Designing a minibinder against Mediator subunit 31

A loop tyrosine stood out in the mostly helical binding site of this target, Mediator of RNA polymerase II transcription subunit 31 from Pezizales. Its side chain offered both an aromatic face and a hydrogen-bonding hydroxyl to the binder, a three-helix protein of 67 residues.

Target sequence: MAAQPQLLPQPTRTRLEIELEFVQCLANPFYLNYLAHTKVLDDERFIRYIEYLEYFRQPEYAKLLTYPVYSLRALTLLKQPRFRMDIANPGLAQEMVQQMVTSFLPAPRTPPPAKENGTAIANGAASVANSTST

Starting binder: NKLSEEEIDEMAREIYKKHPKILEFQRRGRELLKIIKEEFGLSKEEVQFLFMVLQIVLIKEILKEMQ

Folding the sequences together gives this model.
């Protein structure tokens, strides 16, 4: 059996399991708000821990994430001091959740504005938008 | 100024100790999603949708912990 690379210092299985669930919780903007309220985001050790968790960007770890887009976004955002200050505001957390929900819902297509129906005027650009469907 | 291995282990334990109910809820939800994916042959997009639903439900548990 071809050996998977076991060479990097890997977290223990229990540590990996805890970190996996934690990184997936980070996808939740209200969990980020909770971390701000409990002062976790104020701890300098936490910021270095977030840097350590960047190993989840490696393909073999990213594949373990159910929704990598949002977990990895959180790792990026938490390294920014401005974001750590702002996420203490639950309004920001609410806005982030609304954006995530909106990304799952189809765009409001039923009343496409002068979109592609009117774009016959603009050109075949409507076909360009649909050509991304290749 | 990387964390040492001992500091990493301590952070992992502190996170679990500080938020055990939230992390456990997430873990159980992920296990359920794995079972459902396998049982019904869900696509990656369908699992991601259910994960989003799980996150919305988890908000209620998070708010309880903040009280």
């Amino acid at each position: 059996m071809a050996a998977q690379p076991q060479l990097l210092p890997q977290p223990t299985r229990t540590r990996l399991e805890i970190e996996l669930e934690f990184v997936q919780c980070l996808a939740n903007p209200f969990y980020l708000n909770y971390l701000a309220h409990t002062k976790v985001l104020d701890d300098e050790r936490f910021i270095r821990y977030i840097e350590y968790l960047e190993y989840f960007r490696q393909p073999e770890y990213a594949k373990l994430l159910t929704y990598p887009v949002y977990s990895l976004r959180a790792l990026t955002l938490l390294k920014q001091p401005r974001f750590r200050m702002d996420i203490a505001n639950p309004g920001l957390a609410q806005e982030m959740v609304q954006q995530m929900v909106t990304s799952f819902l189809p765009a409001p297509r039923t009343p496409p504005p002068a979109k592609e129906n009117g774009t016959a005027i603009a050109n075949g650009a409507a076909s360009v938008a649909n050509s991304t469907s290749t | 100024n990387k964390l040492s291995e001992e500091e990493i282990d301590e952070m992992a334990r502190e996170i679990y100790k500080k938020h055990p109910k939230i992390l456990e809820f997430q873990r159980r939800g992920r296990e359920l999603l794995k079972i459902i994916k396998e049982e019904f042959g869900l696509s990656k997009e369908e699992v991601q949708f259910l994960f989003m639903v799980l996150q919305i439900v988890l908000i209620k548990e998070i708010l309880k912990e903040m009280q």

All structures and outcomes here were computed with a structural model, so treat them as plausible predictions that no experiment has checked. Each candidate was made from the baseline, meaning the best design up to that point, and judged against it. Replacements always refer to the binder.

Candidate 1 combined p.Leu3Val, p.Ile8Met and p.Phe51Leu. Leu3 had rested on target Arg48 and Tyr49, Ile8 on target Arg15 and Tyr52, and Phe51, in helix 3, on target Gln24, Ala27, Thr66 and the loop tyrosine, Tyr67. The variant showed greatly reduced predicted binding. It could not be placed reliably on the target, so there were no new contacts to interpret.

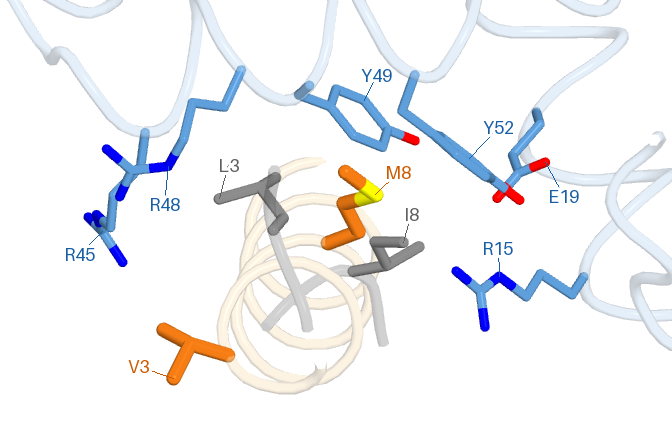
Binder p.Ile8Met and p.Leu3Val near target Arg15, Arg48, Tyr49 and Tyr52, with old side chains gray, new ones orange and target residues blue. The close-ups each come from a single predicted structure, whose polar contacts are dashed; the text counts only contacts that most of the models share.

Candidate 2 carried p.Glu10Asp, p.Phe51Ile and p.Leu58Glu. Unlike the well-packed Phe51, Glu10 had only grazed target Arg45, and Leu58 target Cys25 and Asn28. In terms of modelled binding, the set made the binder far inferior to the baseline. Ile51 hardly reached target Tyr67, and neither new acid held a contact. A short, branched side chain probably could not cover the ring's footprint.

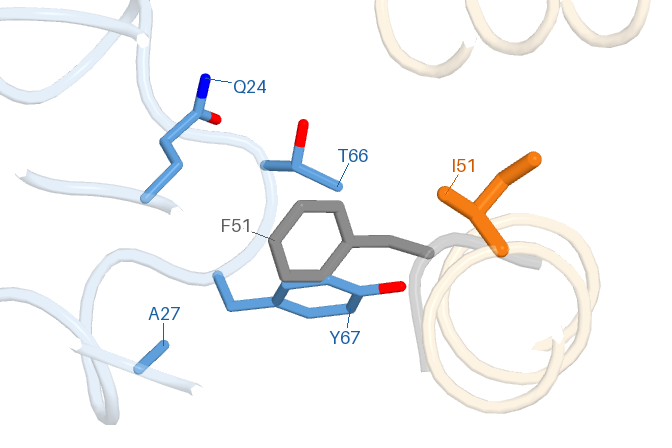
Binder p.Phe51Ile with target Gln24, Ala27, Thr66 and Tyr67.

Candidate 3 tried p.Ala12Leu, p.Phe51His and p.Leu58Lys, revisiting those two helix 3 positions along with Ala12, which had touched target Arg15. Set against the baseline, it was a much weaker predicted binder. No dependable binding arrangement emerged, leaving the cause open.

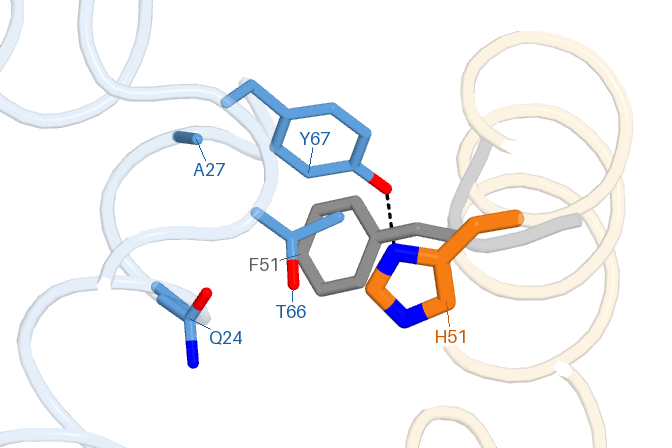
Binder p.Phe51His with target Gln24, Ala27, Thr66 and Tyr67.

Candidate 4 paired p.Glu45Arg with p.Met52Leu in helix 3. Glu45 had lacked a steady partner, while Met52 had lain against target Tyr67 and Met100. Given this pair, the model expected improved binding, and both replacements entered the baseline. Binder Arg45 leaned on target Phe104 and hydrogen-bonded to its backbone, and Leu52 met target Met100, Val101 and Phe104. A fuller grip on this hydrophobic patch seemingly outweighed losses such as the hydrogen bond from binder Gln48 to target Thr66, though neither replacement could be credited alone.

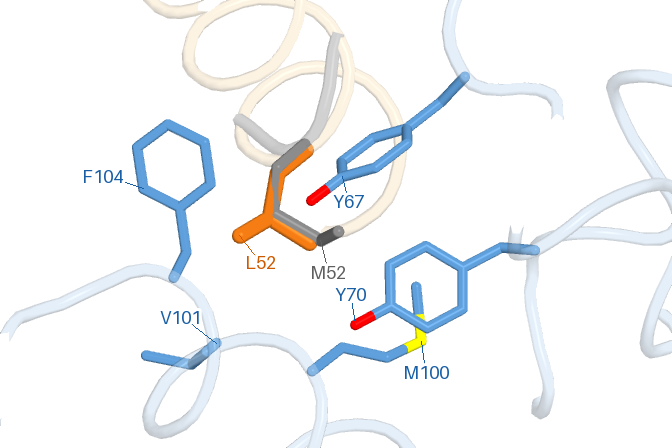
Binder p.Met52Leu among target Tyr67, Met100, Val101 and Phe104.

Candidate 5 introduced p.Asn1Trp, p.Ala12Met and p.Tyr16Asp. Asn1 had brushed target Arg48, Ala12 had brushed target Ile18 and Tyr49, and Tyr16 had hydrogen-bonded to target Arg13. Per the model, these changes severely impaired recognition. Trp1 and Met12 pressed more closely on the same neighbors, but Asp16 held nothing. Losing the tyrosine or crowding position 12 may have cost more than the extra packing returned.

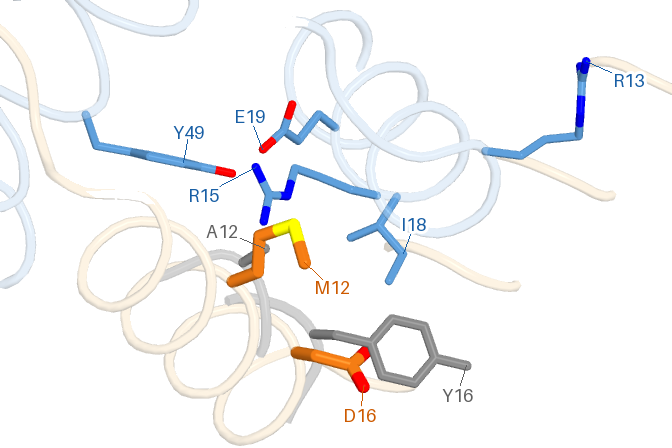
Binder p.Ala12Met and p.Tyr16Asp near target Arg13, Ile18 and Tyr49.

Candidate 6 brought p.Arg27Lys, p.Phe49Tyr and p.Lys60Arg. Arg27, in helix 2, had touched target Glu21, with a backbone hydrogen bond, while sitting near the like charge of target Arg13. Phe49 had contacted target Phe104, and Lys60 nothing consistently. The way I saw the prediction, this was a gain for binding, and all three were carried forward. Lys27 stayed on Glu21 without the hydrogen bond or the close approach to Arg13, binder Tyr49 stayed on Phe104, and Arg60 remained free. Eased charge repulsion was one plausible, unisolated explanation.

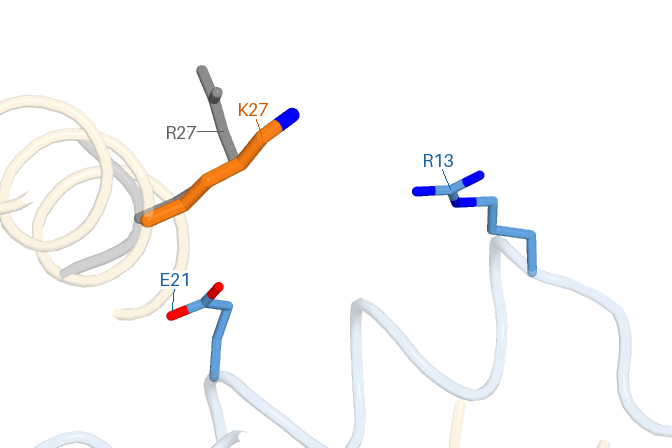
Binder p.Arg27Lys beside target Arg13 and Glu21.

Candidate 7 combined p.Arg30Met, p.Gln55Val and p.Leu58Val. Arg30 had touched target Leu20 and salt-bridged target Glu21, Gln55 had hydrogen-bonded to target Asn28, and Leu58 had skimmed target Cys25 and Asn28. The variant showed sharply reduced computed binding. Met30 shifted to target Thr66, Val55 kept packing and a backbone bond to Asn28, and Val58 stayed marginal. The missing salt bridge and side-chain hydrogen bond, which nonpolar residues cannot supply, were the likely costs.

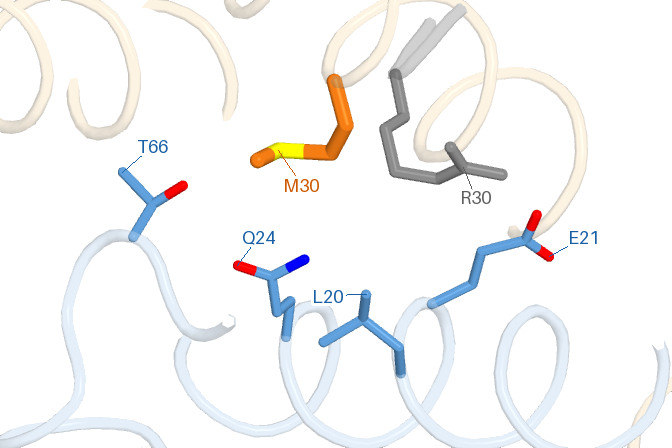
Binder p.Arg30Met with target Leu20, Glu21 and Thr66.

Candidate 8 carried p.Ala12Val, p.Pro20Lys and p.Phe51His. Ala12 had met target Arg15, Pro20 had sat unengaged in a loop, and Phe51 had spanned target Gln24, Ala27, Thr66 and Tyr67. For predicted binding, this made the binder inferior to the baseline. Val12 added target Ile18, Glu19 and Tyr49, while His51 hydrogen-bonded to Tyr67 but released the ring's other partners. That polar bond apparently did not repay the lost packing.

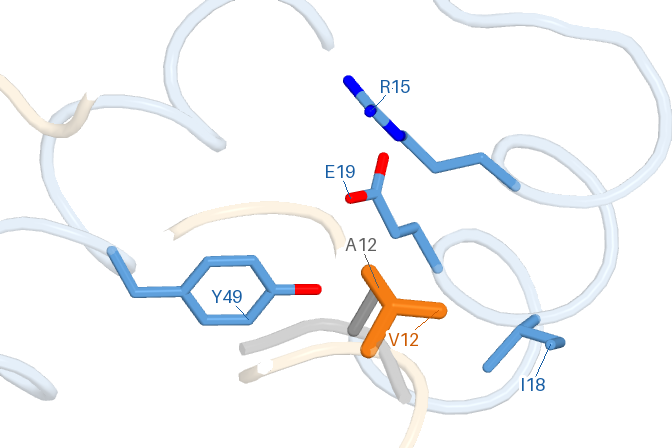
Binder p.Ala12Val facing target Arg15, Ile18, Glu19 and Tyr49.

Candidate 9 paired p.Ala12Val, beside target Arg15, with p.Ile22Val in helix 2, where isoleucine had touched target Tyr31 and Tyr34. Against the baseline, it was modelled as a far weaker binder. Val12 again gained neighbors, whereas Val22 left both tyrosines and only grazed target Cys25. Isoleucine's extra carbon may have provided necessary reach, or Val12 may have crowded helix 1 against the target.

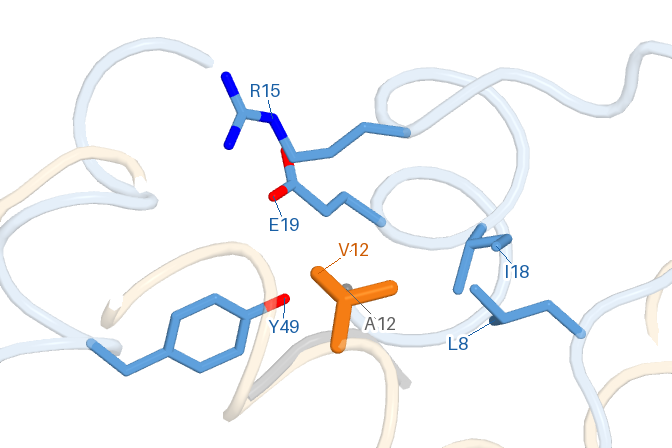
Binder p.Ala12Val with target Leu8, Arg15, Ile18, Glu19 and Tyr49.

Candidate 10 repeated p.Ala12Val and p.Ile22Val and added p.Tyr49Phe, whose tyrosine had rested on target Phe104. Given these three, the model expected greatly diminished binding. Phe49 kept that contact, Val12 met target Ile18 and Tyr49, and Val22 held target Tyr31 but not Tyr34. The two valines remained my main suspects.

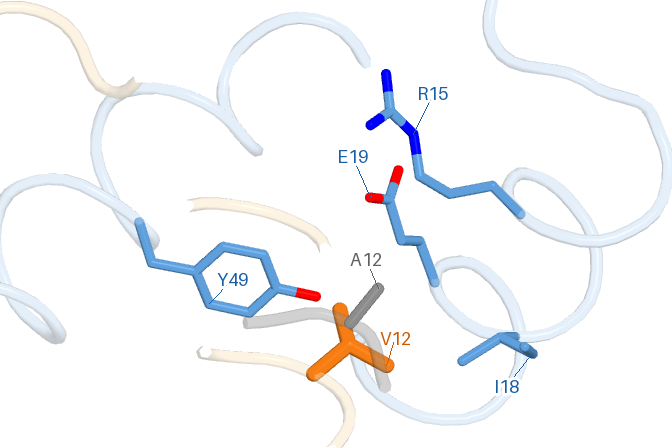
Binder p.Ala12Val near target Arg15, Ile18, Glu19 and Tyr49.

Candidate 11 tried p.Asn1Met, p.Tyr49Phe and p.Ile56Leu. Asn1 had made a backbone hydrogen bond to target Arg48, Tyr49 had contacted target Phe104, and Ile56 had just reached target Val101. Per the model, recognition probably suffered badly. Met1 lost the bond, although Phe49 added target Val101 and Leu105, and Leu56 met target Asn28 and Val97. Binder Ile22 and Phe51 slipped off target Tyr34 and Ala27, respectively, suggesting that local gains disturbed the wider fit.

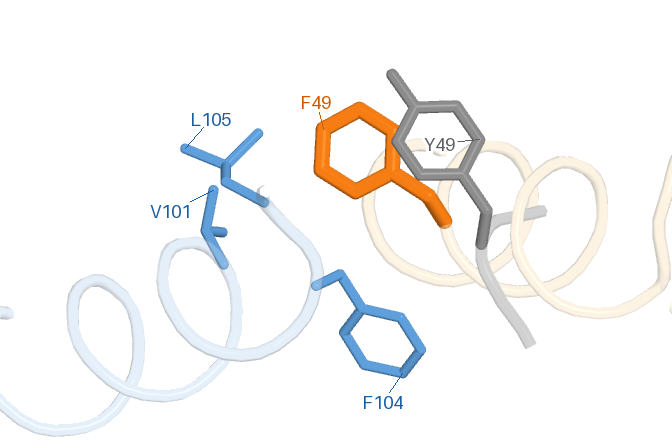
Binder p.Tyr49Phe beside target Val101, Phe104 and Leu105.

Candidate 12 introduced p.Met11Gly, p.Leu23Tyr and p.Ile56Thr. Met11 had nestled against target Arg45, Phe46 and Tyr49, Leu23 against target Glu21 and Phe22, and Ile56 loosely by target Val101. As I read it, this was a large predicted loss for binding. Tyr23 added target Cys25 and Thr56 hydrogen-bonded to target Asn28, but Gly11 kept almost no contact. Glycine likely left a gap and may have loosened helix 1.

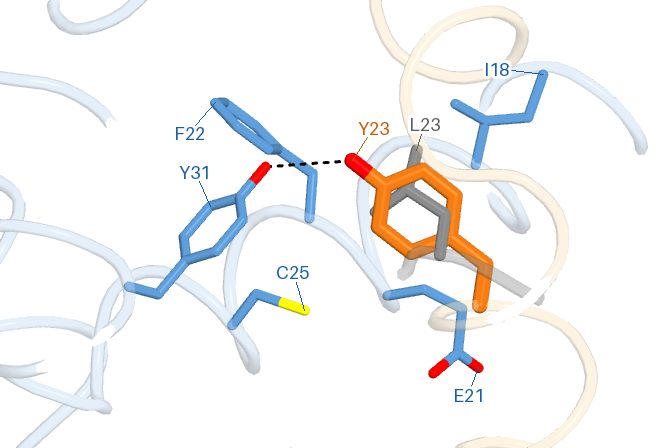
Binder p.Leu23Tyr among target Glu21, Phe22 and Cys25.

Candidate 13 paired p.Asn1Met, at the backbone bond to target Arg48, with p.Phe51His, at the ring between target Ala27 and Tyr67. The variant showed much lower predicted binding. Met1 preserved the bond this time, while His51 again engaged only Tyr67. That pointed toward histidine as the more costly change.

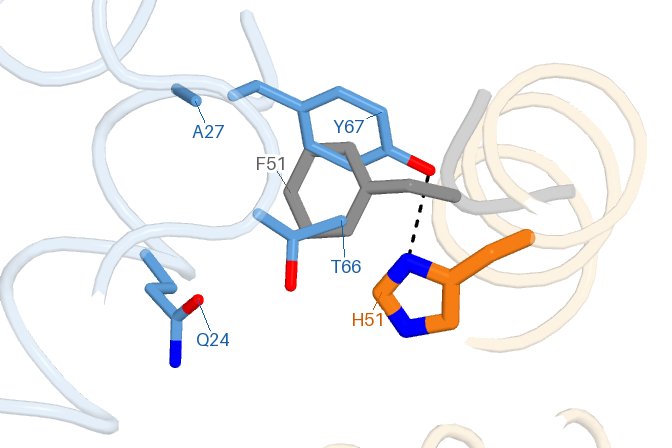
Binder p.Phe51His near target Gln24, Ala27, Thr66 and Tyr67.

Candidate 14 combined p.Glu5Gln, p.Leu52Met and p.Gln55Arg. Glu5 had salt-bridged target Arg15, Leu52 had contacted target Tyr67, Tyr70, Met100 and Phe104, and Gln55 had bonded to target Asn28. In computed binding, the result was far inferior to the baseline. Gln5 traded the salt bridge for a hydrogen bond, Met52 lost Tyr70, and Arg55 made only glancing contacts. Arginine was presumably too long to pair with Asn28.

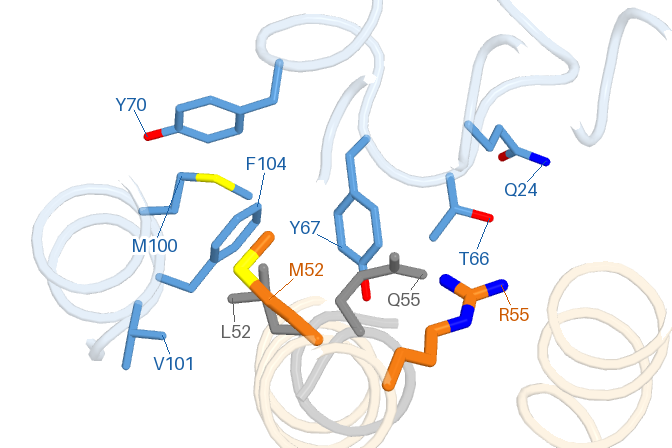
Binder p.Leu52Met and p.Gln55Arg with target Tyr67, Tyr70, Met100 and Phe104.

Candidate 15 carried p.Asp9Pro, p.Leu23Met and p.Gln55Glu. Asp9 had salt-bridged target Arg15, Leu23 had touched target Glu21 and Phe22, and Gln55 had paired with target Asn28. Compared with the baseline, it was a far weaker predicted binder. The model found no trustworthy placement, so contacts could not explain it, though proline inside helix 1 was a reasonable suspect.

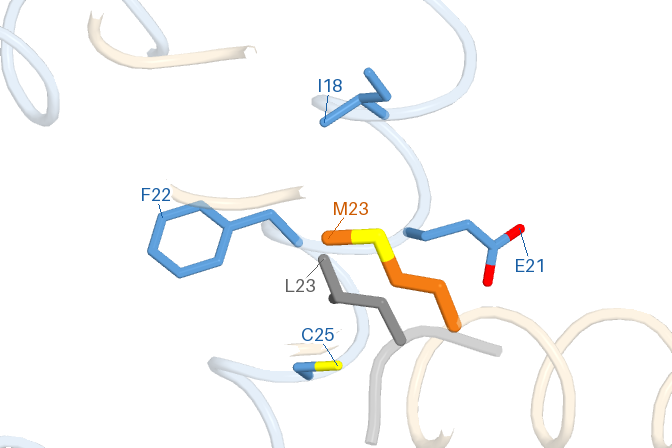
Binder p.Leu23Met near target Ile18, Glu21, Phe22 and Cys25.

Candidate 16 paired p.Ile22Val with p.Ile56Leu. Ile22 had rested on target Tyr31 and Tyr34, and Ile56 had brushed target Val101. Given these two, expected binding was strongly diminished. Val22 moved to target Cys25 and Leu56 to target Val97, while binder Gln55 lost its hydrogen bonds to target Asn28. Even conservative replacements seemed able to shift how the helices sat.

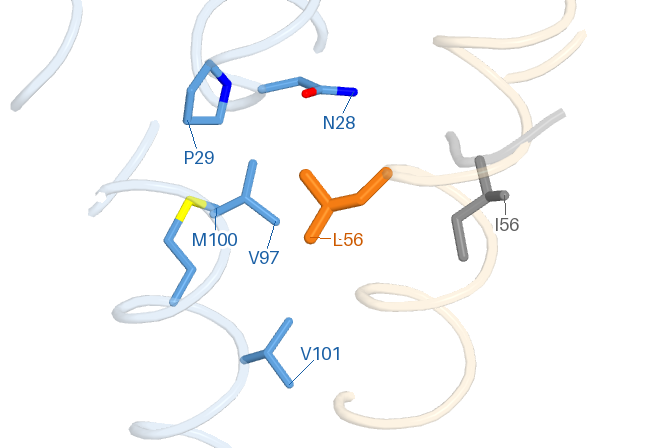
Binder p.Ile56Leu with target Asn28, Val97 and Val101.

Candidate 17 joined p.Ile22Val and p.Phe51His, whose original residues had contacted target Tyr31 and Tyr34 and the surface around target Tyr67, respectively. Per the model, this heavily impaired recognition. Val22 touched target Cys25 and Tyr31, His51 held only Tyr67, and binder Gln55 again lost its bonds to target Asn28. Poorer packing may have pulled that polar pair out of alignment.

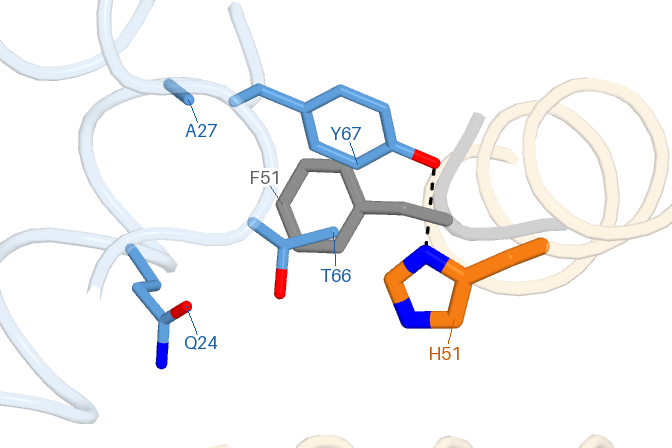
Binder p.Phe51His beside target Gln24, Ala27, Thr66 and Tyr67.

Candidate 18 used p.Ile22Val and p.Phe51His again, plus p.Tyr49Phe at the contact with target Phe104. To my eye, the prediction was a major loss for binding. Phe49 moved onto target Val101 and Leu105, while Val22 held only target Tyr31 and His51 only target Tyr67. The new hydrophobic contacts apparently could not compensate.

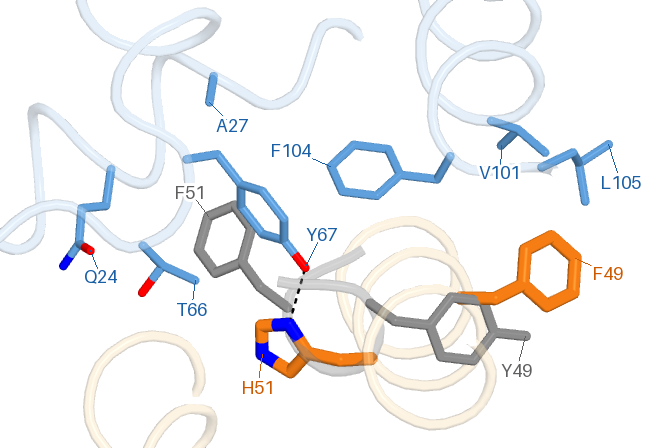
Binder p.Phe51His and p.Tyr49Phe with target Tyr67, Val101, Phe104 and Leu105.

Candidate 19 paired p.Ala12Val and p.Tyr49Phe, at positions that had touched target Arg15 and Phe104, respectively. The variant showed greatly reduced modelled binding. Val12 widened its contacts and Phe49 kept Phe104, but binder Ile22 lost target Tyr34, Phe51 lost target Ala27, and Gln55 lost its side-chain bond to target Asn28. Extra bulk at position 12 may have displaced the binder, although the missing hydroxyl could also have mattered.

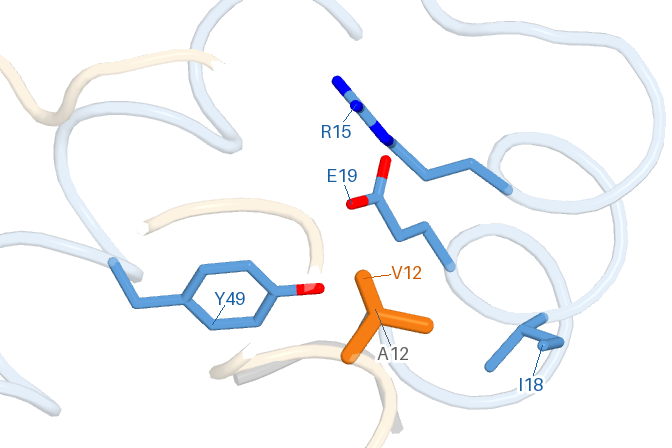
Binder p.Ala12Val among target Arg15, Ile18, Glu19 and Tyr49.

The best design was candidate 6, which carried p.Arg27Lys, p.Glu45Arg, p.Phe49Tyr, p.Met52Leu and p.Lys60Arg. It was predicted to bind far better than the starting design, with a confidently modelled interface.

Final binder: NKLSEEEIDEMAREIYKKHPKILEFQKRGRELLKIIKEEFGLSKREVQYLFLVLQIVLIREILKEMQ

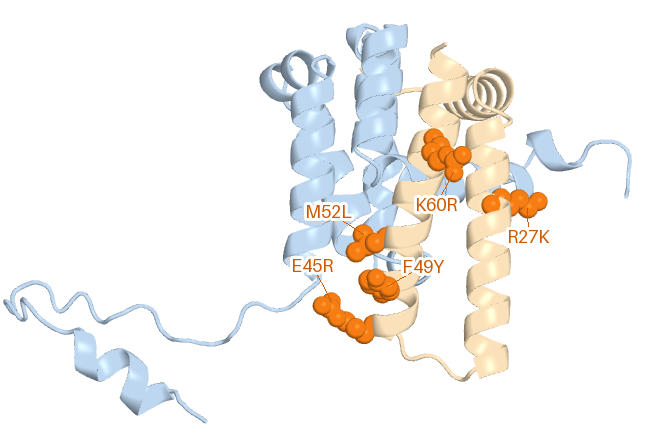
The whole final complex, with the target pale blue, the binder pale orange and side chains that differ from the start as orange spheres.

Overall, the predictions favored closely sized hydrophobic side chains on the binder: Met11 against target Phe46 and Tyr49, Ile22 against target Tyr31 and Tyr34, and Phe51 spanning target Gln24, Ala27, Thr66 and Tyr67. Around target Phe104, they favored binder Arg45, Tyr49 and Leu52. The preferred polar contacts were binder Glu5 and Asp9 with target Arg15, binder Lys27 and Arg30 with target Glu21, and the neutral amide of binder Gln55 with target Asn28.

Because replacements always came in groups, each preference remained an inference. With that caveat, the predictions argued against enlarging binder Ala12, shortening Ile22, exchanging Phe51 for histidine or an aliphatic residue, replacing Gln55, or putting glycine or proline in helix 1. They favored adding contacts only where those existing anchors stayed in place.